# Designing a minibinder against ribosomal protein uL18

A phenylalanine on a β-strand lies at the heart of this site on uL18, a protein of the bacterial large ribosomal subunit. In the starting model, a 67-residue minibinder surrounded that ring with its N-terminal loop, helix 1 and helix 3.

Target sequence: MTKNINRKYKVSNKIKAVSKKPRLVVFRSNKEIYAQIVDIDGKILASASSLKTSGKNKTLAAKDVGVYLAEQAKSKKITDIVFDRRCYKYHGRIAALAEGARSAGLNF

Starting binder: GEEDEPSPFDSMSYAERARFLRNQIAQAESPRLARLFARMLRRFLAAGERMSPAEFNRLFMRVIASQ

Predicted complex (target, then binder):
Amino acid sequence: MTKNINRKYKVSNKIKAVSKKPRLVVFRSNKEIYAQIVDIDGKILASASSLKTSGKNKTLAAKDVGVYLAEQAKSKKITDIVFDRRCYKYHGRIAALAEGARSAGLNF
Amino acid sequence: GEEDEPSPFDSMSYAERARFLRNQIAQAESPRLARLFARMLRRFLAAGERMSPAEFNRLFMRVIASQ
């Protein structure tokens, strides 16, 4: 049975229209947060997780993931990215990760 | 719970999630991680569309955490 994906909800046209830039994508659970920067083809350019940030509250850990991710990206000469906010509310751990990434030099 | 947590997979099709896992396998930093993602891909393909994006996210995060 083929899904009839209406045009309103297939891949966002705005994201696709600017998606030549790598994308910063965040994944999370109750315990951990993980992020990666991927190119348009899905190649992973950088990644970071909270697994190495023991002893911190989740918000501080998320900020550190953002900083570390940005440092990895900059070492590969990547500074301009797209942060996909349509899957998350921009608050809490998601906002902290974004703030960390910006403070460490990613533009978005 | 975790089953309600939003994730990037909420907006991915079945085919896009399969492609995502294939990319994770191809670029895994260790053979062990590649094998874990390959096992996850097998489970995903066997489950078909019965596996929700939330379940997919839980499995993905479990693989990440097992490193």

The ring was target F27, contacted by binder P8, F9, F20, F60 and M61. All structures and binding outcomes here were predicted, not measured. Each trial edited the best design so far, called the parent sequence, and edits were carried forward only where stated.

## Trial 1: F60L

Binder F60, in helix 3, rested against target F27 and Y34. With leucine there, computed binding went down sharply. No reliable binding pose emerged, perhaps because leucine cannot match a flat ring's fit against aromatic neighbours.

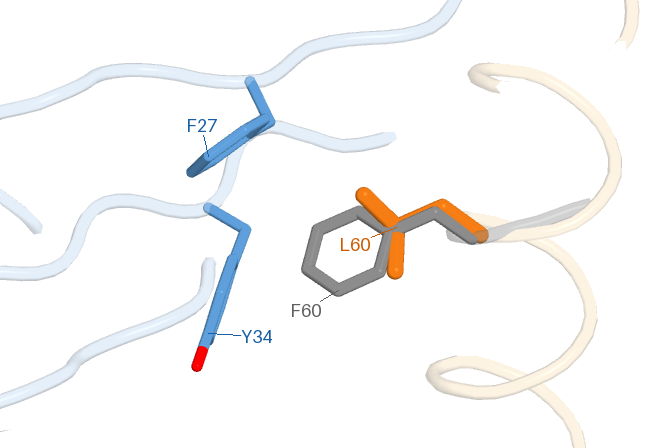
F60L, with the old side chain in gray, the new one in orange, and target F27 and Y34 in blue. In every panel, a dashed line is a polar contact in that particular model; the text follows the consensus of the predictions, so the two can differ.

## Trial 2: N57I

Binder N57, also in helix 3, hydrogen-bonded to the backbone of target R28. The predicted effect was strongly negative, and the binder's placement became uncertain. Isoleucine cannot make that bond, and its β-branched shape may have fitted this helical position poorly.

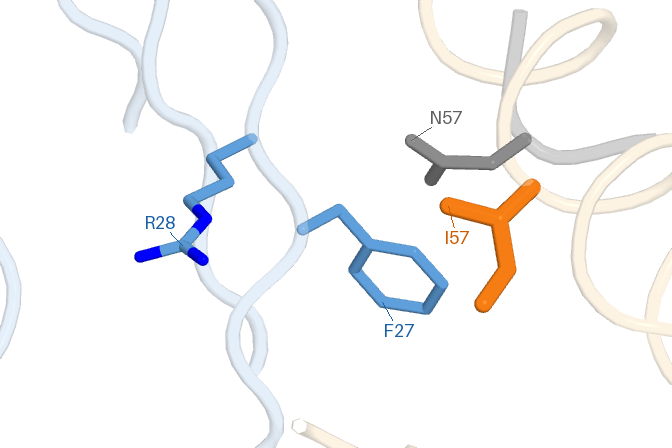
N57I beside target F27 and R28.

## Trial 3: Q24N and I64V

Binder Q24, in helix 1, grazed target Y34, Q36 and I44, while I64, in helix 3, leaned on target Y34. Shortening both was predicted to impair binding severely. No dependable pose remained; reduced reach toward the tyrosine is plausible, but neither edit was isolated.

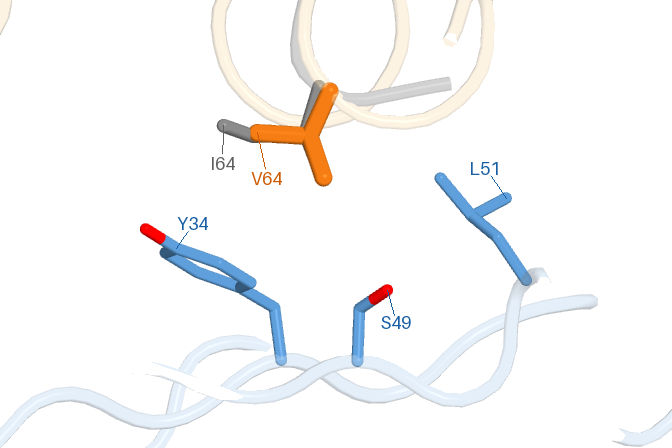
I64V near target Y34, S49 and L51.

## Trial 4: P8L

In the binder's loop, P8 nestled among target V25, V26, F27 and Y88. Computed binding fell steeply, leaving no clear pose. Leucine is also hydrophobic, so proline's compact ring or its restraint of the backbone probably mattered.

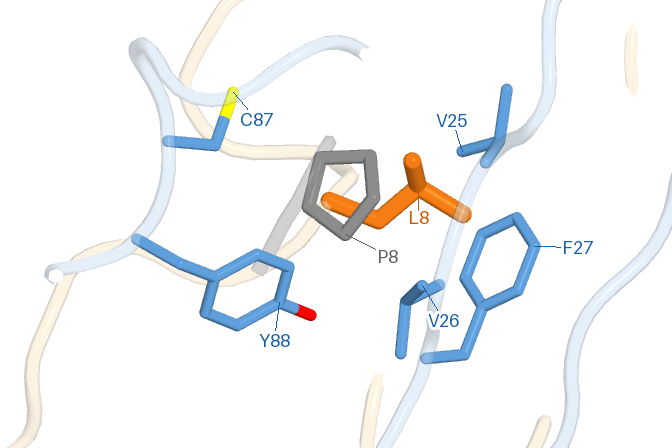
P8L among target V25, V26, F27 and Y88.

## Trial 5: E5M, F20I and F60Y

Binder loop residue E5 formed salt bridges with target R28 and R93. F20, in helix 1, met target F27, and F60 met target F27 and Y34. Together the edits had a large negative predicted effect. The complex was poorly defined, and lost charge pairing or disturbed aromatic packing could each be responsible.

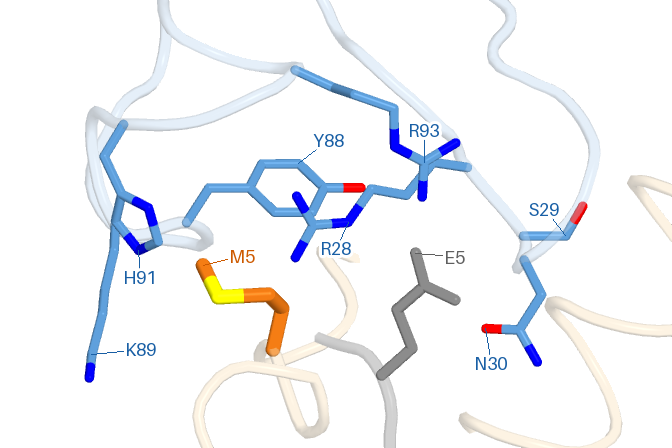
E5M near target R28, Y88 and R93.

## Trial 6: E2R

Near the binder's N-terminus, E2 only brushed target N30. Reversing its charge sent computed binding far down, with no trustworthy pose. So light a contact does not explain this, although repulsion from the arginine- and lysine-rich target might.

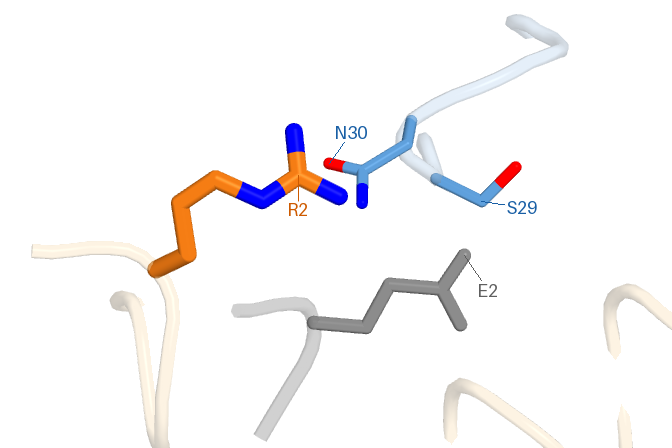
E2R beside target S29 and N30.

## Trial 7: E5Q, F9I and E16D

In the binder's loop, E5 paired with target R28 and R93, and F9 lay against target F27. E16, in helix 1, had no lasting contact. The combination was predicted to impair binding greatly. The pose was unresolved, possibly through loss of the charge, the ring or both.

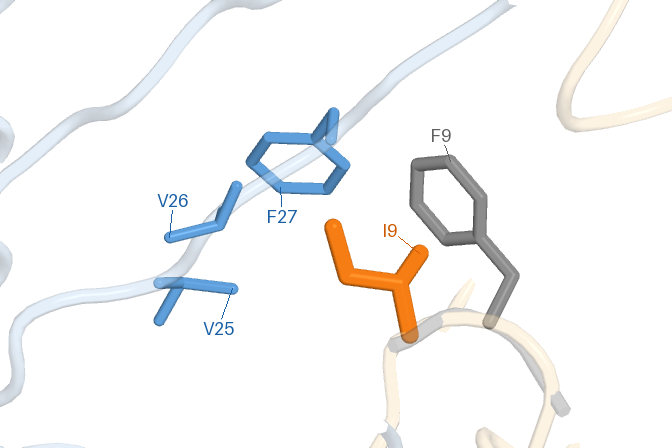
F9I near target V25, V26 and F27.

## Trial 8: P8F, S11W and M61E

Binder P8 occupied its hydrophobic patch, and nearby S11 skimmed target C87. M61, in helix 3, spanned target F27, R28, S29, E32 and Y34. Computed binding dropped heavily, and no convincing arrangement appeared. Crowding in the loop or a new carboxylate near target E32 could account for this.

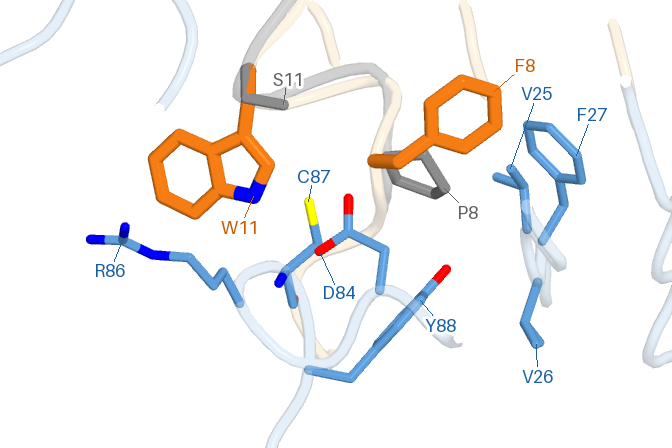
P8F and S11W near target F27, R86, C87 and Y88.

## Trial 9: F20L and Q27N

In binder helix 1, F20 touched target F27, while Q27 lay along target K43 and I44 and hydrogen-bonded to the latter's backbone. The predicted effect was very negative. No settled pose followed; either smaller side chain may have fallen short of its partners.

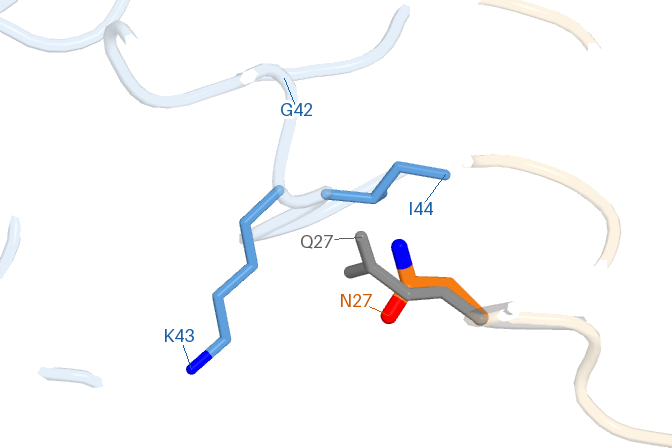
Q27N beside target G42, K43 and I44.

## Trial 10: S7T

Binder loop residue S7 lightly touched target C87 and Y88. Computed binding went up sharply, and S7T entered the parent sequence.

T7 merely grazed target C87, but binder P6 gained a backbone hydrogen bond to target R28. Meanwhile, binder E5 lost its salt bridge to target R93, and P8 its contact with target V26. Threonine's branching may have steadied a useful loop shape, since its direct contact explains little.

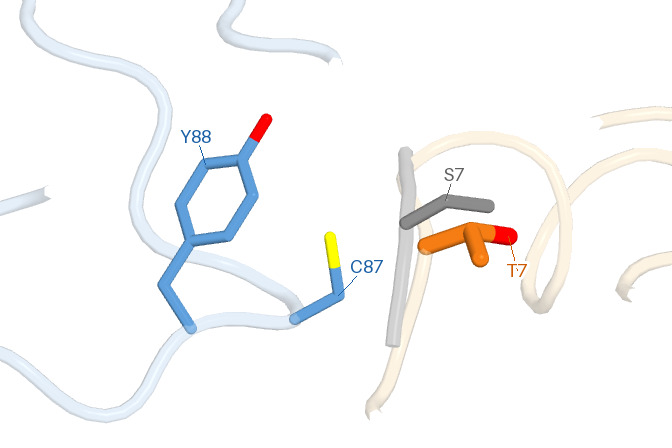
S7T beside target C87 and Y88.

## Trial 11: N57M

Binder N57 still hydrogen-bonded to the target R28 backbone. Methionine was predicted to impair binding. It settled against target F27 and R28, but binder P6 lost its hydrogen bond, P8 left target V25, and M61 left target R28. The new packing apparently did not repay these losses in this parent sequence.

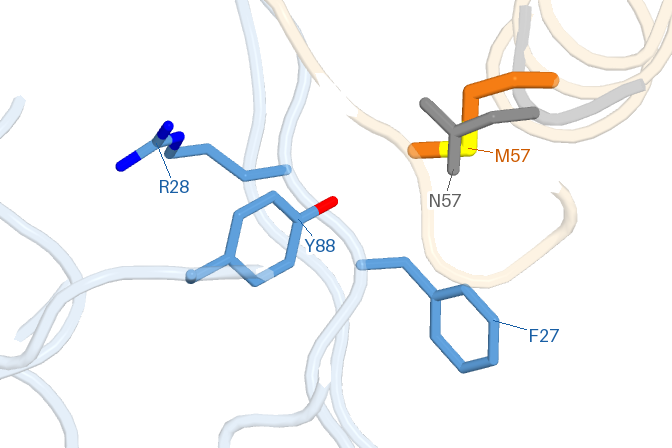
N57M near target F27, R28 and Y88.

## Trial 12: T7S, Q27N and I64V

Binder T7 brushed target C87, and I64 rested on target Y34. Q27 contacted target K43 and I44 and hydrogen-bonded to the target backbone at G42 and I44. Computed binding went down by a wide margin.

V64 still reached target Y34, but N27 kept only its packing against target I44, and binder P6 lost its hydrogen bond. Binder N23 and A65 gained contacts with target G42 and E32, respectively. Undoing S7T probably contributed, given trial 10.

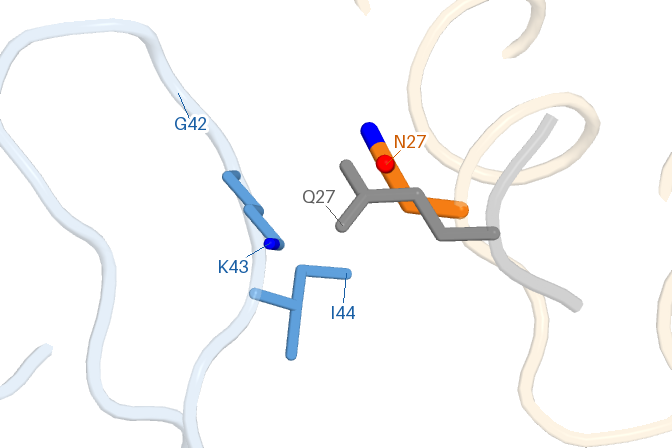
Q27N alongside target G42, K43 and I44.

## Trial 13: F20L and Q27E

Binder F20 sat against target F27, and Q27 engaged the target loop from G42 to I44. The pair had a strongly negative predicted effect, with no reliable pose. The missing ring may have mattered, as may glutamate's inability to donate hydrogen bonds to backbone carbonyls.

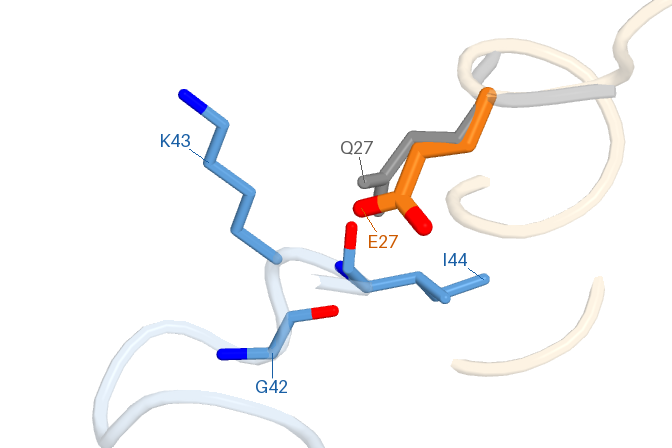
Q27E near target G42, K43 and I44.

## Trial 14: E5Y, F60L and I64Y

Binder E5 paired with target R28, F60 contacted target F27 and Y34, and I64 also met that tyrosine. These edits were predicted to impair binding severely, and the placement became unclear. F60L had been damaging alone and might suffice as an explanation.

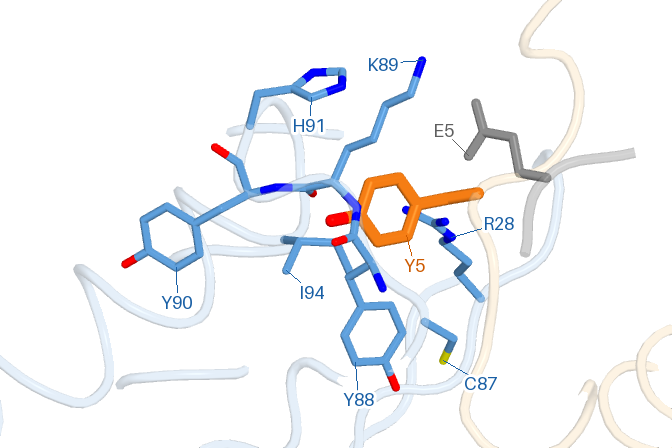
E5Y near target R28, Y88 and K89.

## Trial 15: Q24M and Q27H

In this parent sequence, binder Q24 hydrogen-bonded to target Q36, and Q27 to the backbone of target G42 and I44. The predicted effect was positive, and both edits were kept.

M24 grazed target Y34, Q36 and I44, while H27 lay against that isoleucine. Binder N23 gained a hydrogen bond to the target G42 backbone, and P6 lost its bond to target R28. Less polar surfaces may suit target I44, though neither edit can be credited alone.

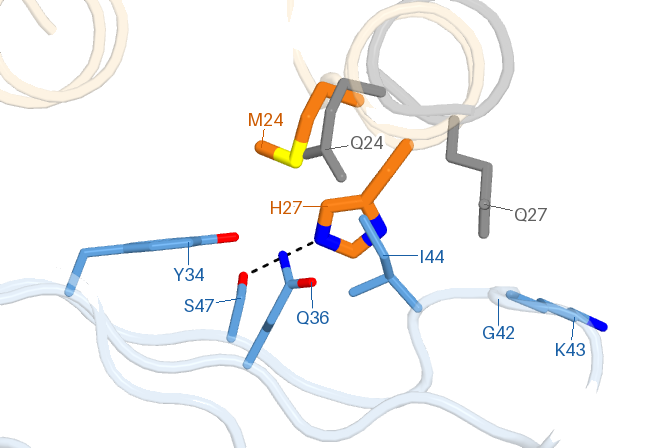
Q24M and Q27H near target Y34, Q36, I44 and S47.

## Trial 16: A26E, E55R and N57M

Binder A26, in helix 1, and E55, in helix 3, had no persistent target contacts; N57 bonded to the target R28 backbone. Computed binding went up, and all three edits joined the parent sequence.

E26 and R55 also lacked steady contacts, while M57 met target F27 and R28. Binder F20 gained packing against target Q36, and M24 against target I44, although M61 lost target R28, I33 and Y34. N57M alone had been unfavourable, so its companions or the altered parent sequence presumably made the difference.

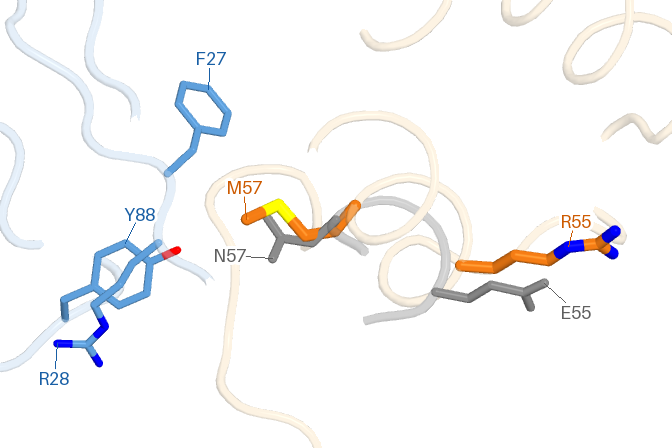
N57M and E55R with target F27, R28 and Y88.

## Trial 17: E5M and E29F

Binder E5 formed a salt bridge with target R28, whereas E29, in the loop after helix 1, had no regular partner. Computed binding fell drastically, without a dependable pose. Losing the salt bridge is a plausible cause, but both edits removed negative charge.

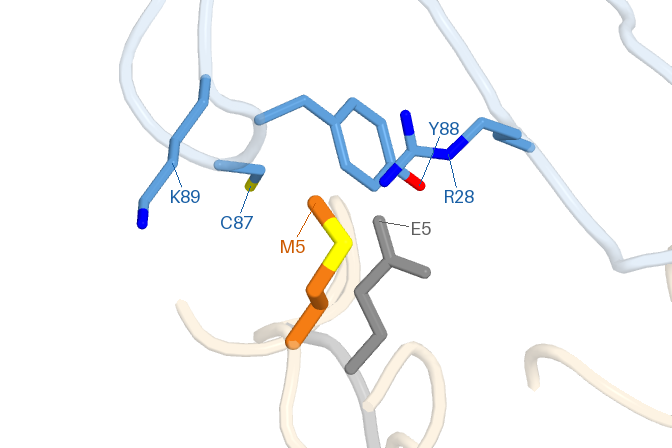
E5M beside target R28, Y88 and K89.

## Trial 18: E5R and P6F

Binder E5 again paired with target R28, and P6 skimmed target C87 and Y88. The predicted effect was large and negative. The binder adopted a different pose, with R5 brushing target K52 and T53, and F6 against target T53, D64, V65 and Y68. Repulsion from target R28 or a loosened loop may have displaced it.

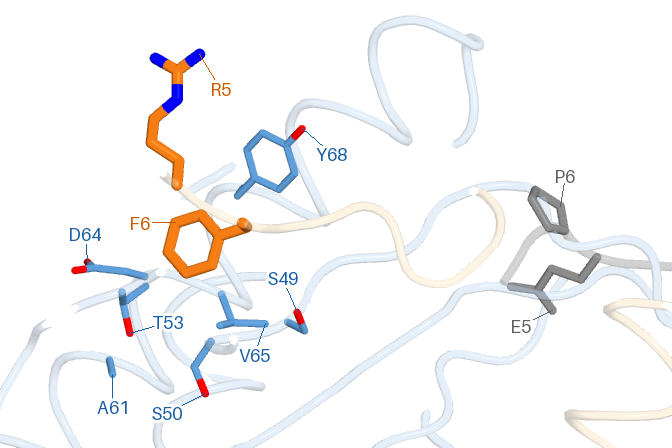
E5R and P6F near target T53, D64, V65 and Y68.

## Trial 19: S11N

Binder loop residue S11 made glancing contact with target R86. Computed binding was essentially unchanged, so the parent sequence stayed. N11 touched the arginine just as lightly, suggesting room for either small polar residue, although binder F20 lost contact with target Q36.

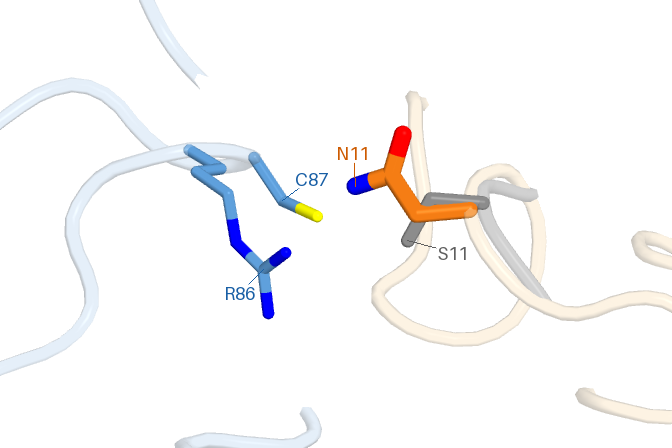
S11N beside target R86 and C87.

## What the predictions favor

The best design came from trial 16 and carried S7T, Q24M, A26E, Q27H, E55R and N57M. Its computed binding was far above the starting design's, and its interface was confidently modelled.

Final binder: GEEDEPTPFDSMSYAERARFLRNMIEHAESPRLARLFARMLRRFLAAGERMSPARFMRLFMRVIASQ

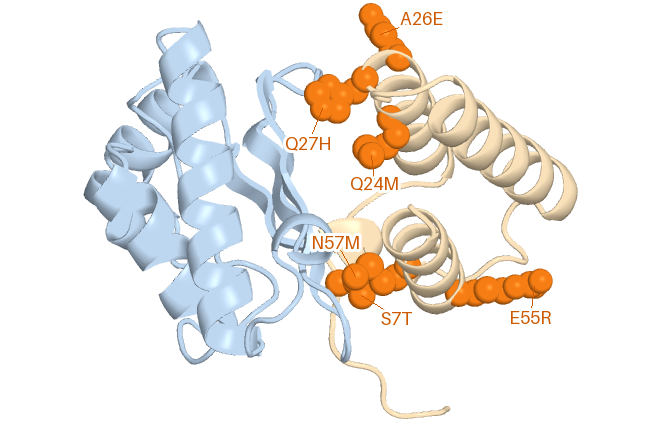
The final complex, with the target pale blue, the binder pale orange and side chains changed from the start as orange spheres.

The predictions favor a hydrophobic enclosure of target F27, built from binder P8, F9, F20, M57, F60 and M61, with F60 and I64 covering target Y34. Single edits support proline at binder position 8, phenylalanine at 60 and threonine at 7. Methionine at 57 was favoured only in combination.

Around that core, they favor binder M24 and H27 together against target I44. In the final model, H27 also hydrogen-bonded to target S47, and binder R19 and N23 to the backbones of target D41 and G42.

They also favor an acidic binder N-terminus, with E5 facing target R28, although E5 was never edited alone. They argue against arginine at binder position 2, leucine at 8 or 60, and isoleucine at 57, and, less certainly, against shortening the side chains at 9, 20, 24, 27 and 64.